# Shaping a minibinder for a Streptomyces DUF416 protein

The surface this binder covers on its target, a DUF416 family protein from Streptomyces, includes a glutamate-rich helix, a neighboring helix bearing a tryptophan, and a loop of prolines and aromatic residues. The starting design is a helical minibinder of 79 residues. All structures and binding effects here are computed, and only experiments could confirm them.

Target sequence: MEEVDFSHEALVRELGEASPESHRIAAAMCVYRVLPVLERRIGSGATSAVPAGTWSPAMVAGEIFPILEVLRAGLDVGTDEELAEEDEEIEEIFAMTSEMVLRAFAEDFEISRWSDWCSSLCLDVHQAFDALVEEADQEPRFYPAGQYPDLTELQACELEDQVRILRLLRHRSQANDMDVVGIVEAGKARVAASLEQILEGGA

Starting binder: MYSAKALLKMFKRILTFSSFPSEETRMERFEEIIRAIPDEEAVEEFRELLEGFRDRIDEEIADQLEELLDEREEELRNR

Structure prediction before any mutation:
């Protein structure tokens, strides 16, 4: 029996093998996990029509794009002047999460590419949270194809979530769908906590 | 839509710390960031950053990014 592996290589393999339905659900689950960031950018919950509660595999398979349209519409309200005044690290996180939604409406949309896009952006969002906490002096370097940076703490949690979700979606069942729900709720809570920590401690 | 500062941080992250399932995804993210650069002064900041990393990245990728920056500068000049 082979040991379970949560690595960049495992994620690339799972993404490469995923069905279109699995791509759609996994990408939407990346958006779900970063909803705390998106909702703060869009404004108060009073102006958002994003459904309350957990996004399940069944819901996402059926009805994700109307929800994405609501998010997209909220993002169109922003102004360049307000963005130019903010802390660039916080603004970077908002921009990355916004791009996950906006890419779903690209003219050249393709489901597996949207899934790759959401995967990489969601990993970067978690890396960005880690960087604001750690202040690590990592030497910057370019990673050519097939080479990967060391995972940061929150980023490792996110990568594990993405791999576990893709594996569960490969073998859909009521039990596996409920396991996905547990993973995405924990991940969303982790993002919410990280965002609150940064907003309280950024001064 | 995004400030030049935030865009520059995103660009630097892709150059240094991001991982990607494919080179195509990496280039798409670069292209989207460059298309959003708000003015010619910001384009020059991107060129300076890219030049600082040029000896550490594939020459083909660096050349592609320079072409995208040149195209964006032309768009901004003609608006």
């Amino acid at each position: 029996m082979e040991e379970v592996d949560f690595s960049h290589e495992a994620l690339v393999r799972e993404l490469g093998e995923a069905s279109p339905e699995s791509h759609r659900i996994a990408a939407a689950m990346c958006v779900y996990r970063v909803l705390p960031v998106l909702e703060r950018r869009i404004g108060s919950g009073a102006t958002s029509a994003v459904p309350a509660g957990t996004w399940s595999p069944a819901m996402v398979a059926g009805e994700i794009f109307p929800i994405l349209e609501v998010l997209r519409a909220g993002l169109d309200v922003g102004t360049d002047e307000e963005l130019a005044e903010e802390d660039e690290e916080i603004e970077e996180i908002f921009a990355m999460t916004s791009e996950m939604v906006l890419r779903a409406f690209a003219e050249d949309f393709e489901i597996s590419r949207w899934s790759d896009w959401c995967s990489s952006l969601c990993l970067d969002v978690h890396q960005a949270f880690d960087a604001l906490v750690e202040e690590a002096d990592q030497e910057p370097r370019f990673y050519p194809a097939g080479q990967y940076p060391d995972l940061t703490e929150l980023q490792a949690c996110e990568l594990e979530d993405q791999v576990r979700i893709l594996r569960l979606l490969r073998h859909r069942s009521q039990a596996n769908d409920m396991d996905v729900v547990g993973i995405v709720e924990a991940g969303k809570a982790r993002v919410a906590a990280s965002l609150e920590q940064i907003l309280e401690g950024g001064a | 839509m995004y400030s030049a500062k935030a865009l520059l941080k995103m660009f630097k992250r892709i150059l240094t710390f991001s991982s990607f399932p494919s080179e195509e995804t990496r280039m798409e993210r670069f292209e989207e960031i460059i298309r959003a650069i708000p003015d010619e002064e910001a384009v020059e900041e991107f060129r300076e950053l890219l030049e600082g990393f040029r000896d550490r990245i594939d020459e083909e990728i660096a050349d592609q990014l320079e072409e995208l920056l040149d195209e964006r500068e032309e768009e901004l000049r003609n608006r």

Each round makes substitutions in the binder and compares the result with the parent sequence, the best design so far.

## K9F/T16G/F17Y

Binder Lys9 forms a salt bridge with target Glu89, while binder Thr16 and Phe17 rest on the target's Pro140. What does K9F/T16G/F17Y do?

The modelled interaction gets weaker. The binder shifts, losing that salt bridge and the backbone hydrogen bond from position 17 to target Gln127. Gly16 gains a backbone bond to target Arg141, apparently too little to compensate.

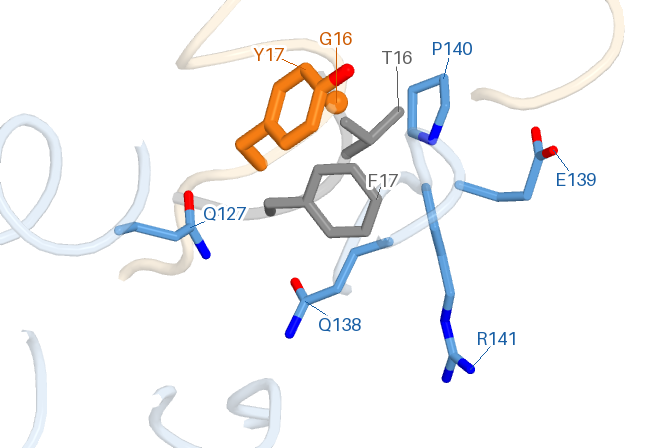
F17Y and T16G near target Gln127, Pro140 and Arg141, with old side chains gray, new ones orange and target residues blue. Here and below, any dashes link polar atoms that lie close in one sampled model; the text goes by what most predictions agree on, which may be fewer bonds.

## M1W

The binder's Met1 only grazes target Arg41. How does M1W fare?

It is predicted to be harmless but no help, so the parent stays. Trp1 merely brushes target Arg41, Asp80 and Leu83, suggesting that this end contributes little.

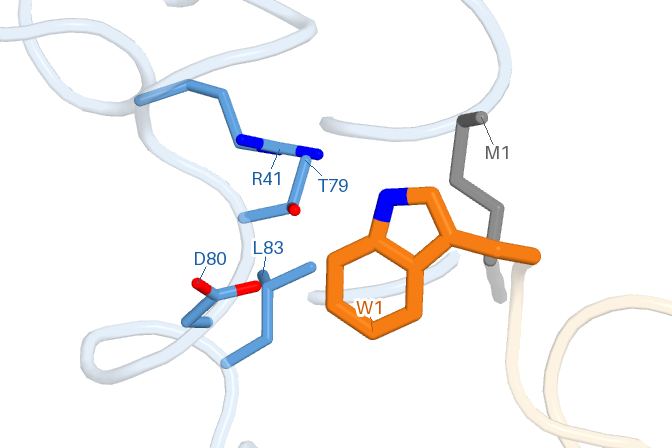
M1W beside target Arg41, Asp80 and Leu83.

## F20Y/E23M/R26I

Binder Phe20 lies against target Ser120, and binder Glu23 and Arg26 hydrogen-bond to the target backbone at Ala145 and Tyr143, respectively. What follows from F20Y/E23M/R26I?

Computed binding goes down sharply. Tyr20 keeps its contact and Met23 reaches target Phe142, but Ile26 finds no lasting partner. Neither hydrophobic side chain can hydrogen-bond to the loop, a likely cause of the drop.

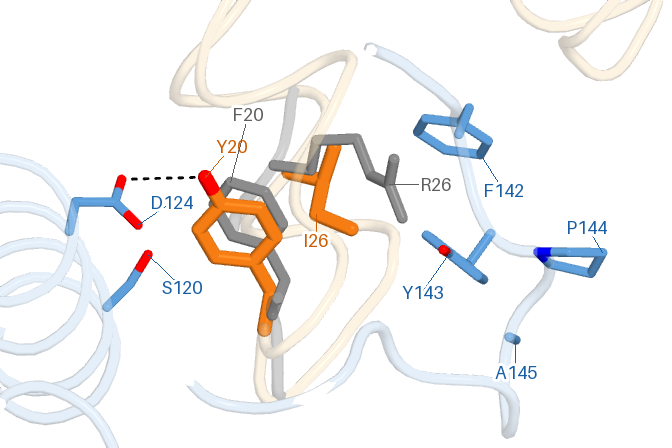
F20Y and R26I with target Ser120, Phe142 and Tyr143.

## Y2F/R29K/F53Y

Binder Tyr2 hydrogen-bonds to target Glu99, binder Arg29 bonds to target Ser120 and Asp124, and binder Phe53 touches target Pro140. Does Y2F/R29K/F53Y matter?

This is a much poorer predicted binder, with no reliable placement on the target. Phenylalanine lacks tyrosine's hydroxyl, and lysine bridges several partners less readily than arginine, but the round cannot separate these effects.

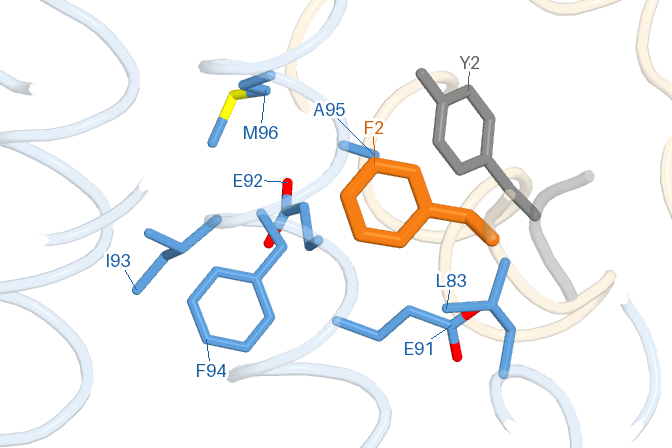
Y2F overlaid on the parent's pose, near target Glu91, Ala95 and Met96.

## L15W/F17W/E24K

Binder Leu15 skims target Arg141 and Phe142, binder Phe17 sits against target Gln138 and Pro140, and binder Glu24 has no consistent contact. What happens with L15W/F17W/E24K?

The combination is predicted to be very harmful, and the docking becomes uncertain. The tryptophans may be too bulky, though the charge reversal could also contribute.

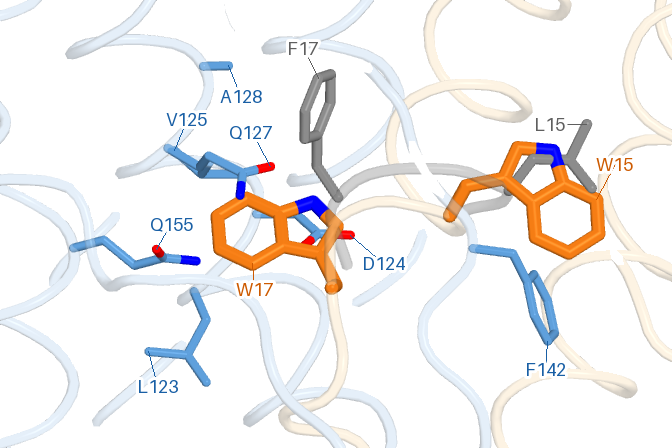
F17W and L15W superimposed on the parent's pose, near target Gln127, Ala128 and Phe142.

## R13E

Binder Arg13 pairs with target Glu92, hydrogen-bonds to Gln127 and lies against Asp124 and Ala128. What is the effect of R13E?

The modelled interaction gets far weaker, leaving no dependable pose. A negative charge between the target's Glu92 and Asp124 probably turns attraction into repulsion.

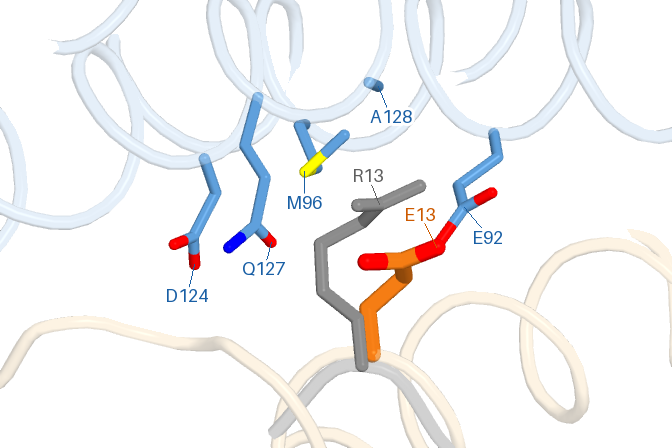
R13E among target Glu92, Asp124 and Gln127.

## L15Y

The binder's Leu15 lies at the fringe of target Arg141 and Phe142. What does L15Y do alone?

Computed binding falls steeply, and the model cannot place the binder with confidence. Such faint contacts do not explain this; a large ring may disturb the binder's own packing.

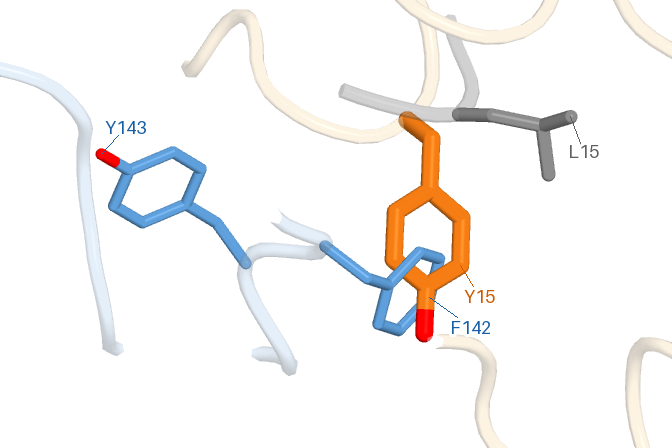
L15Y laid onto the parent's pose, beside target Phe142 and Tyr143.

## R26F

Binder Arg26 leans on target Phe142 and bonds to the backbone of Tyr143. How does R26F compare?

It is a far poorer predicted binder, without a trustworthy pose. Phenylalanine, like isoleucine earlier, cannot supply the hydrogen bond, so this loop seems to need more than a hydrophobic neighbor.

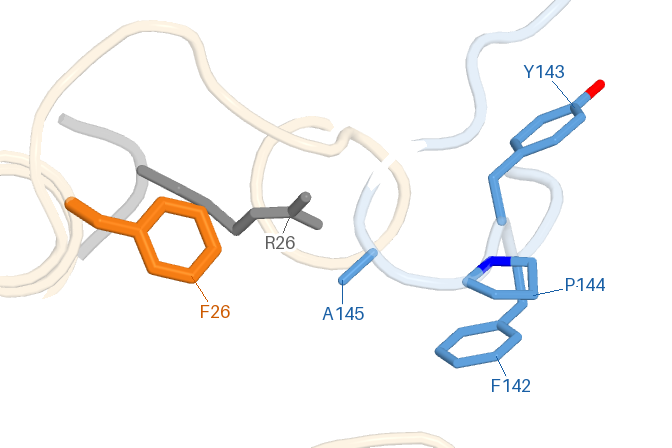
R26F next to target Phe142 and Tyr143.

## Y2K/K5R/T16G

Binder Tyr2 covers target Ala95, Ser98 and Glu99, binder Lys5 touches target Glu88, and binder Thr16 meets target Pro140. Where does Y2K/K5R/T16G lead?

The modelled interaction weakens greatly, and no convincing complex emerges. Removing the ring may cost packing, and glycine may loosen the first helix, but neither is tested alone.

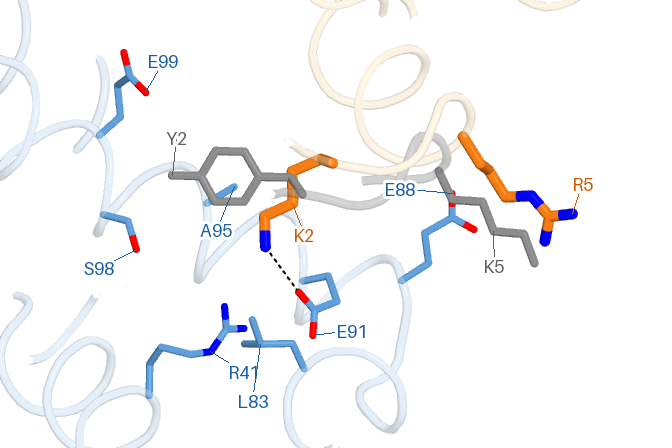
Y2K and K5R near target Glu88, Ala95 and Glu99.

## F17G

Binder Phe17 contacts target Gln138 and Pro140, and its backbone bonds to Gln127. What comes of F17G?

Computed binding goes down. Gly17 loses both the packing and the hydrogen bond, suggesting that the ring helps seat this stretch of backbone.

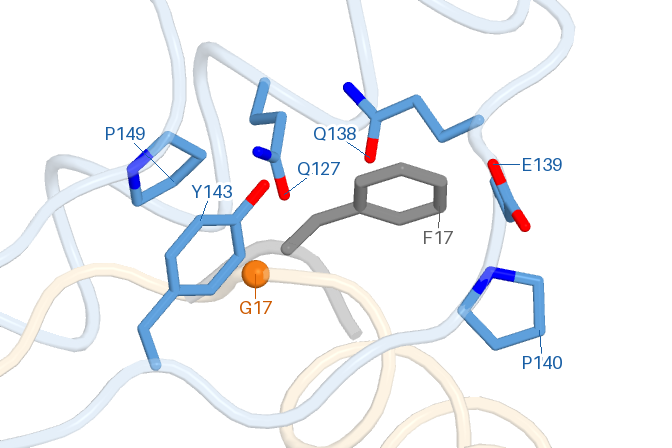
F17G with target Gln127, Gln138 and Pro140.

## E28D

Binder Glu28 forms salt bridges with target Arg103 and Arg113 and rests on Trp117. Does E28D change anything?

The substitution is predicted to be helpful and joins the parent sequence. Asp28 keeps the same partners, while binder Glu24 now meets target Arg113 and binder Ser19 meets target Pro149. The shorter acid may allow a closer fit.

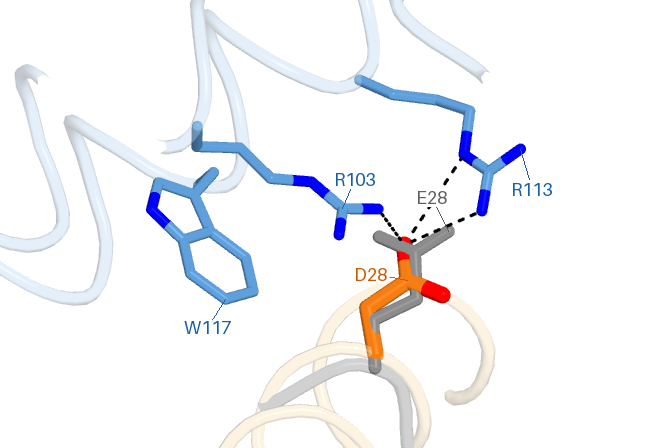
E28D beside target Arg103, Arg113 and Trp117.

## R56Q

Binder Arg56 makes only glancing contact with target Pro140 and Phe142. What does R56Q bring?

The modelled interaction gets stronger, and Gln56 is carried forward. It settles against target Arg141 and hydrogen-bonds to the backbone of Phe142. A neutral amide probably suits this spot better than a positive charge near another arginine.

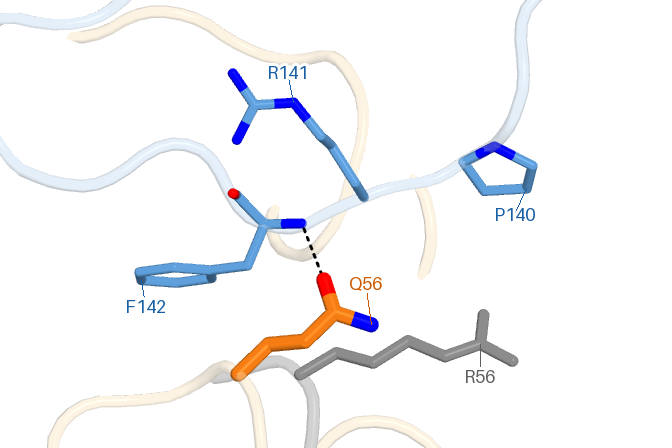
R56Q with target Pro140, Arg141 and Phe142.

## F17P

In this parent, binder Phe17 spans target Gln138 to Pro140 and keeps its backbone bond to Gln127. How does F17P perform?

It is predicted to be very harmful. Pro17 touches target Tyr143 and Pro149 instead, and the hydrogen bond disappears. Proline's rigid ring may distort the end of the helix.

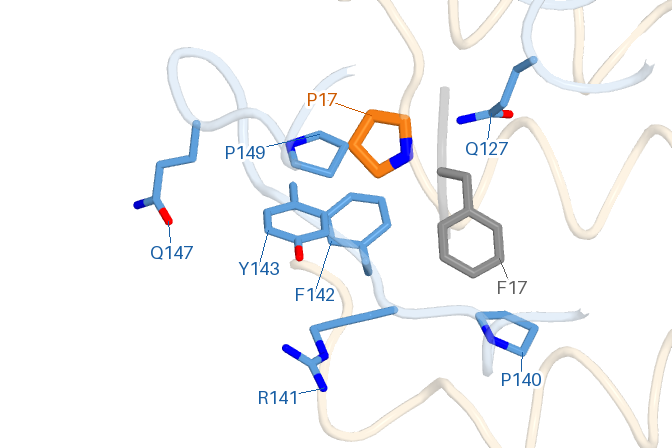
F17P near target Gln127, Tyr143 and Pro149.

## Y2F/S19N/D28E

Binder Tyr2 bonds to target Glu99, binder Ser19 touches target His8 and Tyr148, and binder Asp28 pairs with target Arg103 and Arg113. What is the result of Y2F/S19N/D28E?

The variant is a poorer predicted binder. Phe2 loses Glu99, Asn19 loses Tyr148, and Glu28 loses the Arg103 salt bridge. Undoing E28D plausibly accounts for part of the decline.

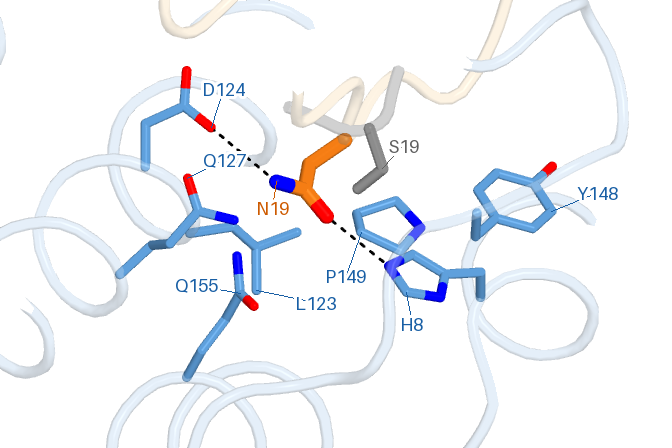
S19N near target His8, Leu123 and Tyr148.

## A6V/S19F/E32R

Binder Ala6 touches target Glu91, and binder Ser19 hydrogen-bonds to target His8. Binder Glu32 pairs with target Arg103 but sits near the like-charged Glu99. What does A6V/S19F/E32R do?

Computed binding goes up, making this the new parent sequence. Val6 stays on Glu91, Phe19 nestles among target His8, Leu11, Val12, Leu123 and Tyr148, and Arg32 forms a salt bridge with Glu99. Filling a hydrophobic pocket and relieving repulsion are both plausible reasons, but neither is isolated.

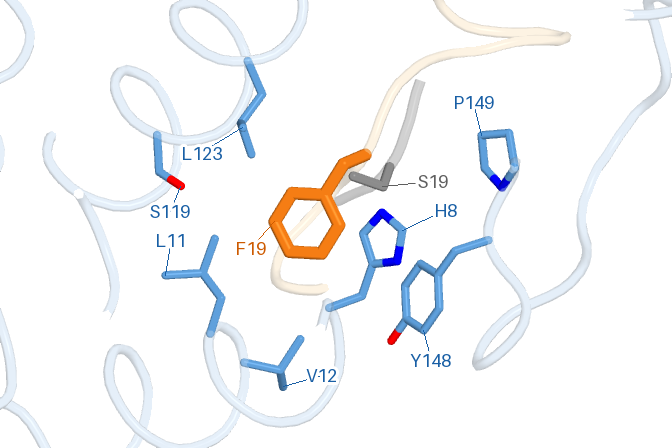
S19F among target His8, Leu11, Val12, Leu123 and Tyr148.

## D58K

Binder Asp58 lies just within reach of target Phe142. Does the charge reversal D58K register?

Computed binding is essentially unchanged, and Asp58 stays. Lys58 makes no stable contact, so charge here seems unimportant.

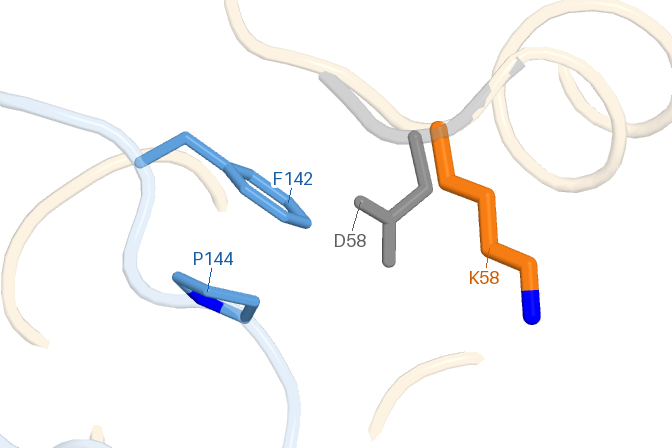
D58K near target Phe142 and Pro144.

## R32M

Binder Arg32 lies against target Trp117 and forms a salt bridge with Glu99. What happens with R32M?

The substitution is predicted to be harmless, with no gain, so Arg32 remains. Met32 still touches both target residues without the salt bridge. Packing and the absence of a negative charge may therefore matter more than the ion pair.

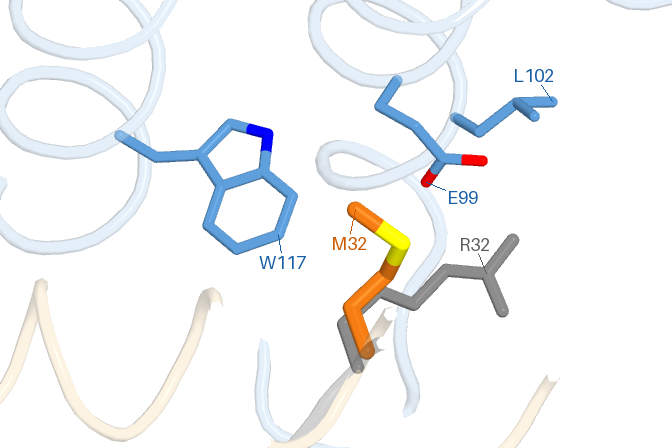
R32M beside target Glu99, Leu102 and Trp117.

## What this target wants from a binder

The best design carries A6V/S19F/E28D/E32R/R56Q and is a far better predicted binder than the start, with a confidently modelled interface.

Final binder: MYSAKVLLKMFKRILTFSFFPSEETRMDRFERIIRAIPDEEAVEEFRELLEGFRDQIDEEIADQLEELLDEREEELRNR

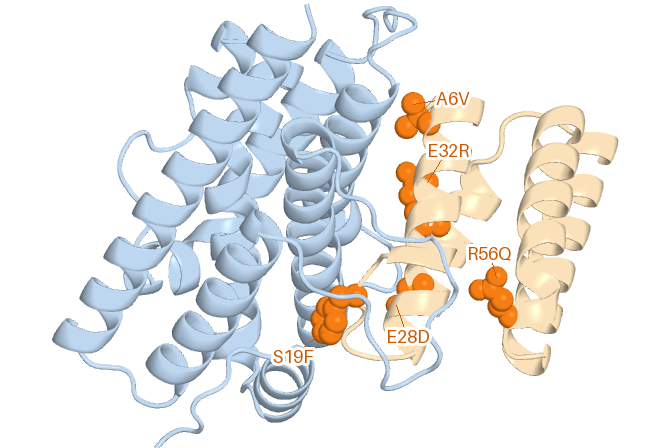
The final complex, with the target pale blue, the binder pale orange and side chains that differ from the start as orange spheres.

The predictions favor matching the target's charges locally. Binder Arg13 faces target Glu92 and Asp124, while binder Asp28, preferred over glutamate, faces target Arg103 and Arg113. Binder Lys9 and Arg29 also meet acids, though neither is varied alone. Position 32, near target Glu99 and Trp117, accepts arginine or methionine.

Along the target's loop, the predictions favor phenylalanine at binder position 17 against Pro140, with Arg26 and Gln56 hydrogen-bonding to the loop's backbone. Phe19 in the hydrophobic pocket and Tyr2 against target Glu99 belong to the best design, although their evidence comes from combined substitutions.

The models argue against an acid at binder position 13, large aromatics at 15, glycine or proline at 17, and hydrophobic replacements at 26. The changes tried at positions 1 and 58 make little predicted difference.